Mutating an antibody Fv against a DUF4783 domain-containing protein

The target, a DUF4783 domain-containing protein from Bacteroidota: MYRVLSIFLLAGLCQLQAGAQIIPDGMGDAFGKGDAKALSAFFHESLEMTITGTDHHVSKAQATRILDSFFKSNPPLAFQVSFEGLKENSKYAIGTLKTENNTYRVNIFFLDREKQKLIYYLTIEKASLYELEP

The starting Fv: VH: EVQLQQSGPELVKPGASVKMSCKASGYTDTNYDMNWVKQSHGKSLEWIGRINMGNGDTFYNQKFKGKATLTVDKSSRTAHMELRSLTSADSALYFCVRFYYDEDDAPSYWGQGTTVTVSS VL: DILLTQSPAILSVSPGERVSFSCRASQSVFDLLHWYQQRTNGSPRLVIKYATELQSGIPSRFSGSGSGTDFTLSINSVESEDIADYYCQQLFSSTLTFGGGTKLEIK

Predicted complex (target, then binder):
């Protein structure tokens, strides 16, 4: 079961790409496994987060702990990137995180630093029925 | 051995300002937050804000913006808090504290507290 | 802000009894909740971290449980040294908050 979910996450990332990939290698897998420590490798030293309607201005360490707590309460089943793009010179990705409890929309905004994409803004919010329509 | 040593008690008049200190020793890291907490006579605890000991970045409880100012002297590893326009409502015990976060892999400690008494 | 409501305000128990402290959050804080003990004229000290993890040096008679909005600190056999005020603290919101406290008395 969970190995199939990991395969779907990787396959989902490949299926969503029509050119150069924006989301770094391994980030989708980390979301799908609920591995906050692995995700922290992609964090800027401080970042903005919105987790279930609560805003955070936090360090990398604090963000990691908050995400770990979220994943423990909402164990992921699958993560798929649905869209990648540019907004005012910021690269971003939108994904769907399926968990045991709910499906969440994930918005990820990146800062390019020395050929590395670092997350500076991240949102995880419960997806609406309109967002889940094929 | 970790210690957070706070400055001694303050007796001040209404309208004045007070500046207190918190010297951190024994920590091997510098990239962490020092927090300040007010304990009032009813024993309630209120978080005032935090300052990063390494870079001086601050974040305040909205309730204390304009009342409290947090600074750090990096060379002496000393955090400071200034309280302005004091009233009797500011009479309290004030702690500096490093809260526990397992990602920091460092112990949590509270200072011994600084008593501020605002006398009319 | 996330409100933490502690109940009861005072717990009065005999030595050796089991006691439980309640902390209820106005919204989910997941497991991002610490418990502190503060003895008379002392500074708070960490007892339970992240809702359930016993802090090093704290007696094993202390335990924590809960997640989300409902949290419990328990002492399975109260001793006289446990007389103190007990506070919960959430670390989920960037504006950190504490509960109003519960006083433990031995009687």
């Amino acid at each position: 079961m969970y190995r199939v979910l990991s395969i779907f996450l990787l396959a989902g990332l490949c299926q969503l790409q029509a050119g150069a990939q924006i989301i770094p290698d391994g980030m989708g897998d980390a979301f799908g496994k609920g591995d906050a420590k692995a995700l922290s490798a992609f964090f800027h030293e401080s970042l903005e987060m919105t987790i279930t309607g609560t805003d955070h201005h936090v360090s990398k360490a604090q963000a990691t702990r908050i995400l770990d707590s979220f994943f423990k309460s909402n164990p992921p089943l699958a993560f798929q990137v649905s869209f990648e793009g540019l907004k005012e010179n910021s690269k971003y990705a939108i994904g769907t995180l399926k968990t045991e409890n709910n499906t969440y929309r994930v918005n990820i905004f990146f800062l390019d630093r020395e050929k590395q994409k670092l997350i500076y803004y991240l949102t995880i919010e419960k997806a609406s029925l309109y967002e889940l329509e094929p | 051995e970790v210690q957070l040593q706070q400055s001694g008690p303050e007796l001040v008049k209404p309208g004045a300002s007070v500046k207190m200190s918190c010297k951190a020793s024994g920590y091997t890291d510098t990239n962490y937050d020092m927090n300040w907490v007010k304990q009032s006579h009813g024993k309630s605890l209120e978080w005032i804000g935090r300052i990063n000991m390494g870079n001086g970045d601050t974040f305040y409880n909205q309730k204390f913006k304009g009342k409290a100012t947090l600074t750090v002297d990096k060379s002496s590893r000393t955090a400071h808090m200034e309280l302005r326009s004091l009233t009797s409502a500011d009479s309290a015990l004030y702690f500096c504290v490093r809260f526990y976060y397992d990602e920091d892999d460092a112990p949590s400690y509270w200072g011994q507290g600084t008593t501020v008494t605002v006398s009319s | 802000d996330i409100l933490l409501t502690q109940s009861p305000a005072i717990l009065s128990v005999s030595p050796g009894e089991r006691v439980s402290f309640s902390c209820r959050a106005s919204q989910s804080v997941f497991d991002l909740l610490h418990w502190y003990q503060q003895r008379t004229n002392g500074s708070p000290r960490l007892v339970i971290k992240y809702a359930t993890e016993l802090q090093s040096g704290i007696p094993s008679r202390f335990s924590g449980s809960g997640s989300g909005t409902d949290f419990t600190l328990s002492i399975n056999s109260v001793e006289s040294e446990d007389i103190a005020d007990y506070y919960c603290q959430q670390l989920f919101s960037s504006t950190l908050t504490f509960g109003g406290g519960t006083k433990l008395e031995i009687k």

The site combines a strand region, including Ile51 and Thr54 through His57, with a helical face running from Ala61 to Ser73. Binder residues are marked HC (heavy chain) or LC (light chain), and unmarked residues are the target's. Numbering is sequential along each chain rather than by an antibody scheme. All structures, and all judgments of whether binding rises, falls or holds, come from computation rather than measurement. Each trial modifies the best design so far, called the incumbent.

Trial 1 makes LC p.Phe92Tyr in CDR-L3. The phenylalanine lies against Ile51, Thr54, His56 and Ile66, and its backbone hydrogen-bonds to His56. Versus the incumbent, the variant is probably about as good a binder, and it is set aside. The ring stays in place and its hydroxyl can reach the Ile51 backbone, but that new hydrogen bond brings no evident gain.

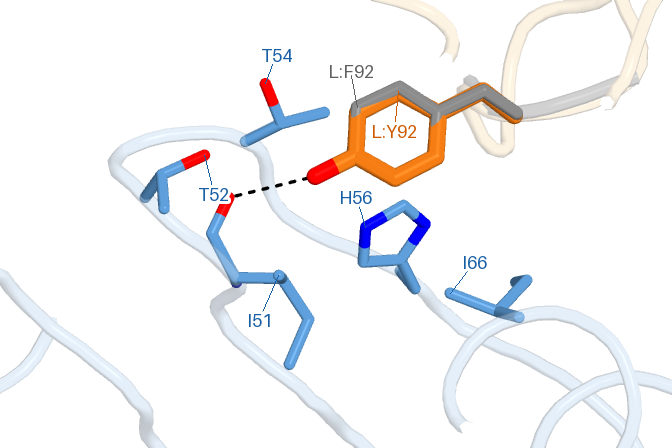
LC p.Phe92Tyr near Ile51, Thr54, His56 and Ile66, with the old side chain gray, the new one orange and target residues blue. Each close-up shows one of several predicted models, with close polar atoms joined by dashes; a bond that most other predictions lack is treated as absent in the text.

Trial 2 makes HC p.Tyr101Pro in CDR-H3, where the tyrosine rests on Gln62. With proline, the binder is predicted to hold the target about as firmly, and the incumbent stays. Proline makes no lasting target contact, which suggests that the ring contributes little.

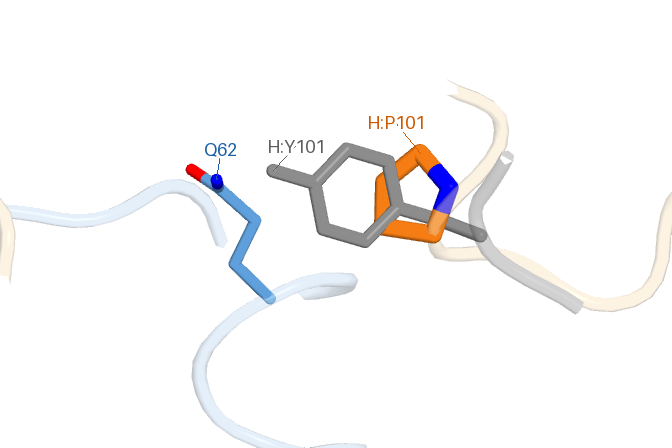
HC p.Tyr101Pro beside Gln62.

Trial 3 replaces the same Gln62-facing ring through HC p.Tyr101Asn. Relative to the incumbent, the modelled interaction is neither stronger nor weaker, so tyrosine remains. Asparagine also finds no steady partner here, and again the ring seems dispensable.

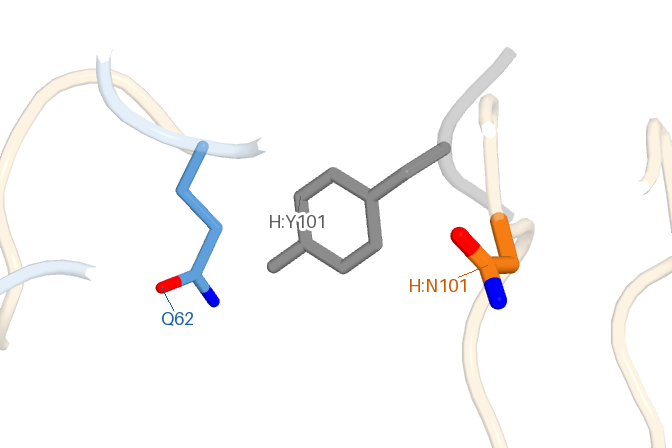
HC p.Tyr101Asn beside Gln62.

Trial 4 makes LC p.Ser94Asp in CDR-L3, where serine hydrogen-bonds to the His57 backbone. Adding this mutation should make binding much tighter, and the variant becomes the incumbent. Aspartate keeps the backbone bond, hydrogen-bonds to the His57 side chain as well, and nestles against His56 and His57. A carboxylate plausibly suits these histidines, which can donate hydrogen bonds and may carry some positive charge.

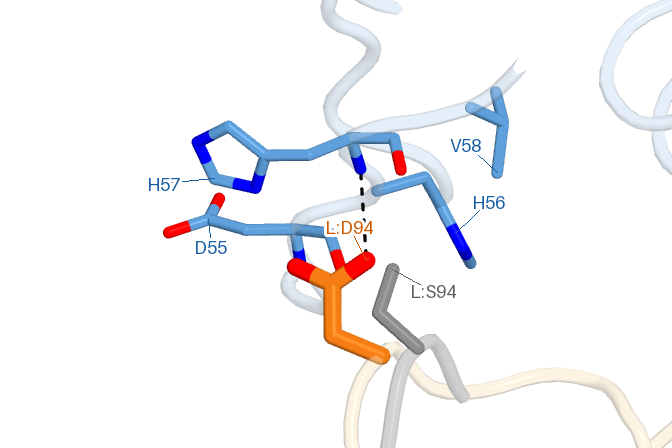
LC p.Ser94Asp beside Asp55, His56, His57 and Val58.

Trial 5 combines HC p.Phe59Leu, LC p.Phe30Met and LC p.Asp94Val. HC Phe59 leans on His57, LC Phe30 covers Ser69, Phe70 and Ser73, and LC Asp94 engages the two histidines. The variant is probably a far weaker binder than the incumbent and is dropped. It cannot be placed reliably on the target. Valine lacks aspartate's hydrogen-bonding side chain, but two aromatic rings also disappear, so the loss cannot be assigned to one mutation.

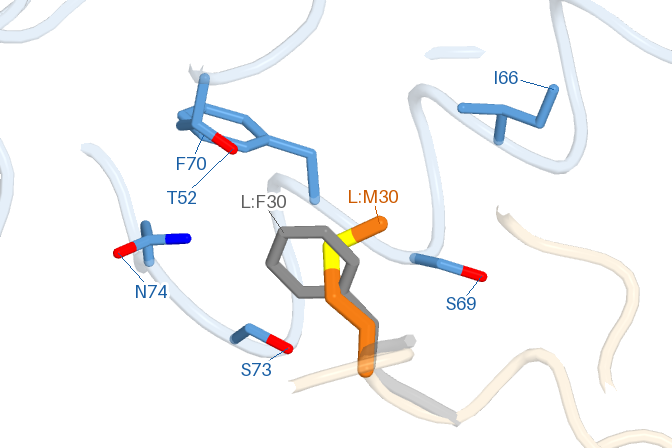
LC p.Phe30Met near Ile66, Ser69, Phe70 and Ser73.

Trial 6 returns to HC p.Tyr101Asn, removing the ring on Gln62 with LC Asp94 now present. The binder is expected to hold the target about as firmly, and the incumbent stands. Asparagine again has no stable contact. A salt bridge between LC Asp31 and Arg65 also lapses, without apparent cost.

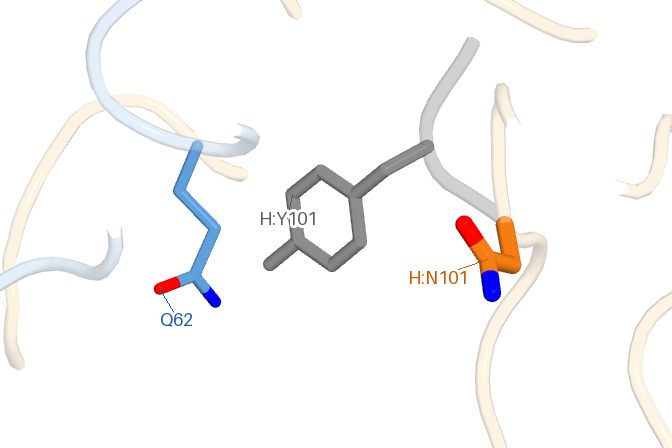
HC p.Tyr101Asn beside Gln62, in the LC Asp94 background.

Trial 7 combines HC p.Glu103Tyr, LC p.Leu32Ile and LC p.Phe92Tyr. The glutamate touches Ala61, the leucine meets Arg65, Ile66 and Ser69, and the phenylalanine sits against Thr54, His56 and Ile66. Together they make the predicted interaction stronger, and all three enter the incumbent. HC Tyr103 spreads across Lys37, Ala61, Thr64 and Arg65, LC Ile32 keeps Ile66 and Ser69, and LC Tyr92 bonds to the Ile51 backbone. The broad ring of HC Tyr103 is a plausible contributor, since it can lie along lysine and arginine side chains, but no variant isolates it.

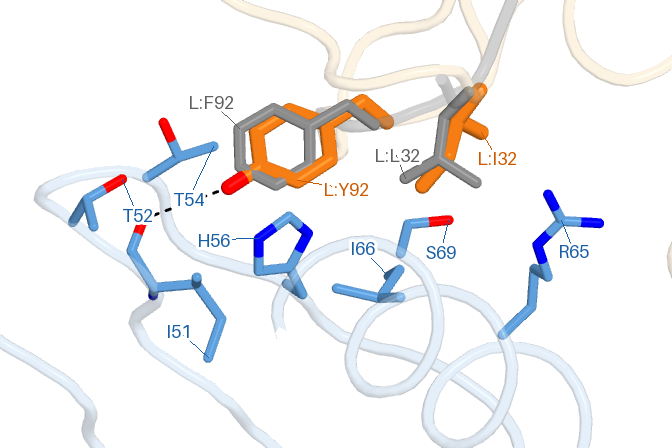
LC p.Phe92Tyr and LC p.Leu32Ile near Ile51, Thr54, His56, Arg65, Ile66 and Ser69.

Trial 8 makes HC p.Asp102Asn, altering a residue that lies against Arg65 and forms a salt bridge with it. This mutation should make binding weaker, so aspartate is retained. Asparagine only grazes Ala61, and HC Tyr103 trades its contact with Ala61 for one with Asp68. The likely cost is losing the link to Arg65 with nothing comparable in its place.

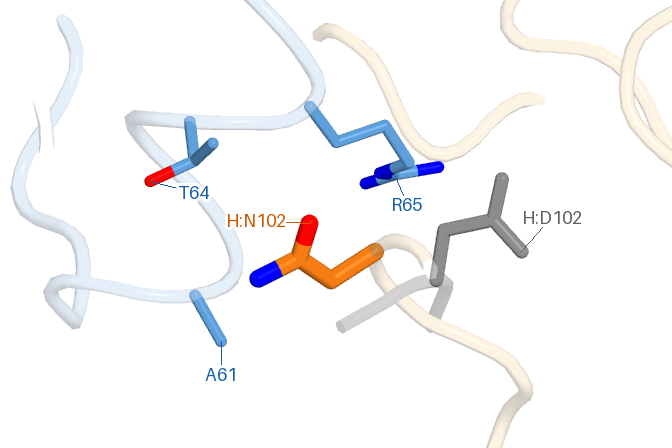
HC p.Asp102Asn near Ala61, Thr64 and Arg65.

Trial 9 makes LC p.Tyr92Thr. The tyrosine contacts Thr54, His56 and Ile66 and bonds to the Ile51 backbone. Versus the incumbent, the variant is probably a much weaker binder, and it is discarded. No dependable bound arrangement emerges. Threonine has a hydroxyl but is presumably too short to fill the space between strand and helix.

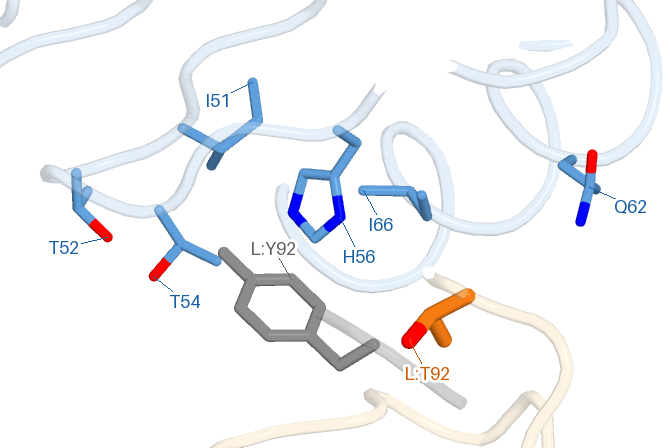
LC p.Tyr92Thr near Ile51, Thr54, His56, Gln62 and Ile66.

Trial 10 applies HC p.Tyr101Asn to the design carrying HC Tyr103, again replacing the ring on Gln62. With this mutation, the binder is predicted to hold the target more firmly, and it becomes the incumbent. Asparagine now touches Ala61 and hydrogen-bonds to Gln62. HC Tyr103 gains packing and a hydrogen bond with Asp68, although HC Asp102 ends up near that like charge. A mutation that was neutral twice thus appears to depend on its surroundings, perhaps because the altered loop positions its amide better.

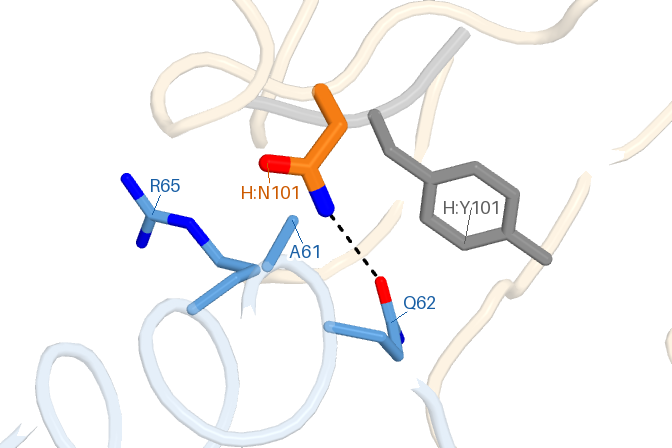
HC p.Tyr101Asn near Ala61, Gln62 and Arg65.

Trial 11 makes LC p.Tyr50Gln in CDR-L2, where the ring lies against Arg65. Relative to the incumbent, the computed interaction is far weaker, and tyrosine stays. The model no longer settles on a convincing complex. An aromatic face can support arginine through stacking and cation–π attraction, which a flexible amide probably cannot replace.

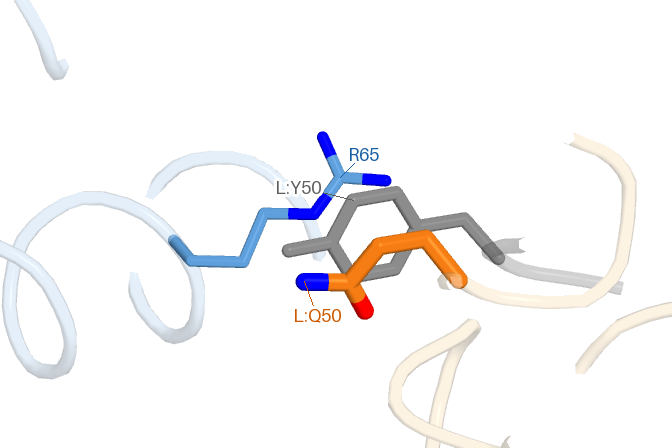
LC p.Tyr50Gln beside Arg65.

Trial 12 combines HC p.Asn101Phe, LC p.Tyr92Phe and LC p.Asp94Ser, at residues that hydrogen-bond to Gln62, the Ile51 backbone and His57, respectively. Adding these mutations should make binding much weaker, and none is kept. Both phenylalanines pack against the target without side-chain hydrogen bonds, and the serine bonds only to the backbone of Asp55 and His57. HC Tyr103 also loses Lys37 and its bond to Asp68. Trials 4 and 10 point to the loss of LC Asp94 and HC Asn101 as likely causes, though their shares are unresolved.

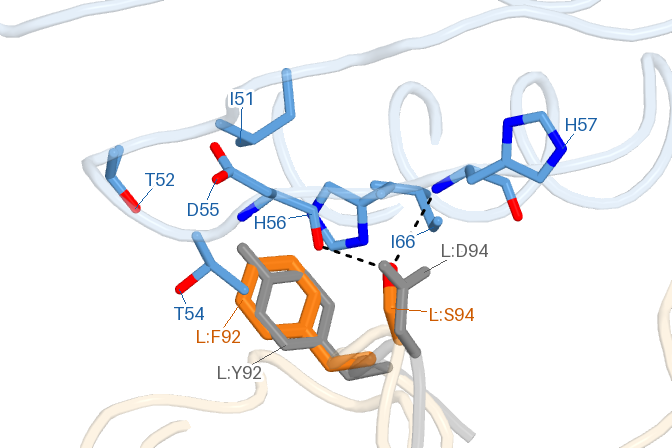
LC p.Tyr92Phe and LC p.Asp94Ser near Ile51, Thr54, Asp55, His56, His57 and Ile66.

Trial 13 combines LC p.Phe30Leu, LC p.Ile32Val and LC p.Tyr50Ala. The phenylalanine covers Ser69, Phe70 and Ser73, the isoleucine now meets Arg65, Ile66 and Ser69, and the tyrosine flanks Arg65. The variant is probably a far weaker binder, leaving the incumbent in place. Leucine reaches only Ser69, valine loses Ser69, and alanine still touches Arg65. The Fv shifts, breaking the bonds from HC Arg50 to the His57 backbone and from HC Asn101 to Gln62. Shrinking three side chains together seems to unseat it from the helix.

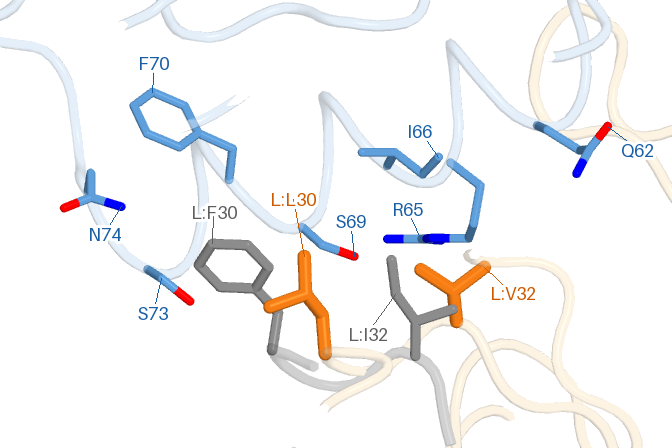
LC p.Ile32Val and LC p.Phe30Leu near Arg65, Ile66, Ser69, Phe70 and Ser73.

Trial 14 makes HC p.Asp102Ser. The aspartate pairs with Arg65 but also sits close to the negative Asp68. With serine, the binder is expected to hold the target about as firmly, so the incumbent is unchanged. Unlike asparagine in trial 8, serine hydrogen-bonds to Arg65. That bond, together with relief of the repulsion in this later background, may offset the missing salt bridge.

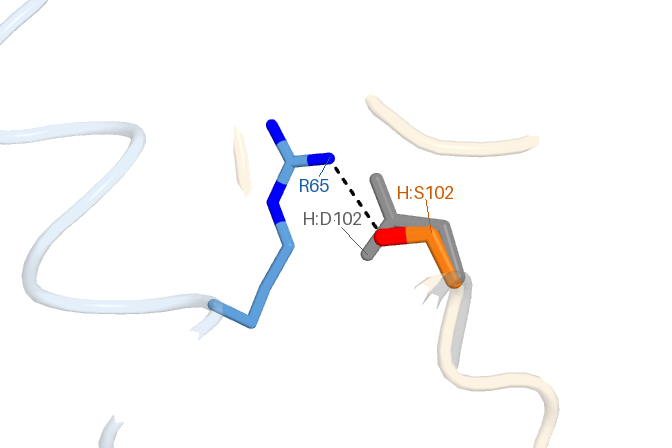
HC p.Asp102Ser beside Arg65.

Trial 15 makes LC p.Tyr92Leu, replacing the ring that meets Thr54, His56 and Ile66 and bonds to the Ile51 backbone. The mutation makes the predicted interaction far weaker and is not adopted. As with threonine, no reliable placement is found. Since phenylalanine and tyrosine are both tolerated, the position seems to need a large, flat ring rather than hydrophobicity alone.

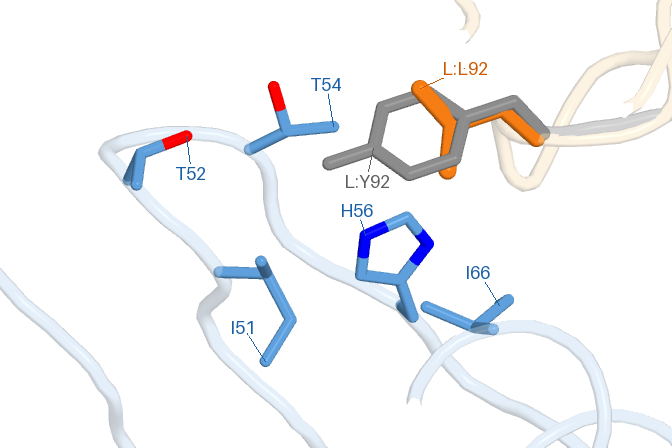
LC p.Tyr92Leu, laid onto the incumbent's pose, near Ile51, Thr54, His56 and Ile66.

The best design overall comes from trial 10 and carries HC p.Tyr101Asn, HC p.Glu103Tyr, LC p.Leu32Ile, LC p.Phe92Tyr and LC p.Ser94Asp. Its interface is modelled with confidence, and it is predicted to bind far better than the starting Fv.

Its sequence: VH: EVQLQQSGPELVKPGASVKMSCKASGYTDTNYDMNWVKQSHGKSLEWIGRINMGNGDTFYNQKFKGKATLTVDKSSRTAHMELRSLTSADSALYFCVRFYNDYDDAPSYWGQGTTVTVSS VL: DILLTQSPAILSVSPGERVSFSCRASQSVFDILHWYQQRTNGSPRLVIKYATELQSGIPSRFSGSGSGTDFTLSINSVESEDIADYYCQQLYSDTLTFGGGTKLEIK

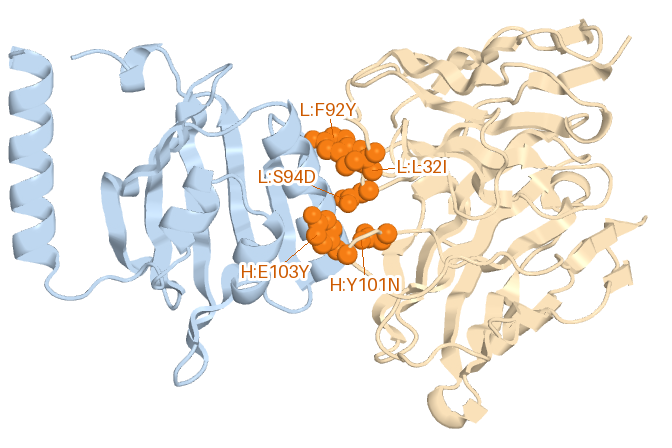
The final complex, with the target pale blue, the binder pale orange and side chains that differ from the start as orange spheres.

On the target's strand side, the predictions favor an aromatic ring at LC position 92, between His56 and Ile66, and aspartate at LC position 94, against His56 and His57. Around Arg65 they favor tyrosine at LC position 50 and a side chain at HC position 102 that bonds to the arginine, either aspartate or serine. Asparagine at HC position 101 helps once the trial 7 mutations are present, including HC Tyr103, whose ring spans the helical face. LC Phe30 and LC Ile32 cover the rest of that face, although they are tested only in combinations. The changes to avoid, according to the predictions, are removing the rings at LC positions 50 and 92, giving up the histidine-facing carboxylate, leaving HC position 102 without a bond to Arg65, and shrinking several helix-facing side chains at once.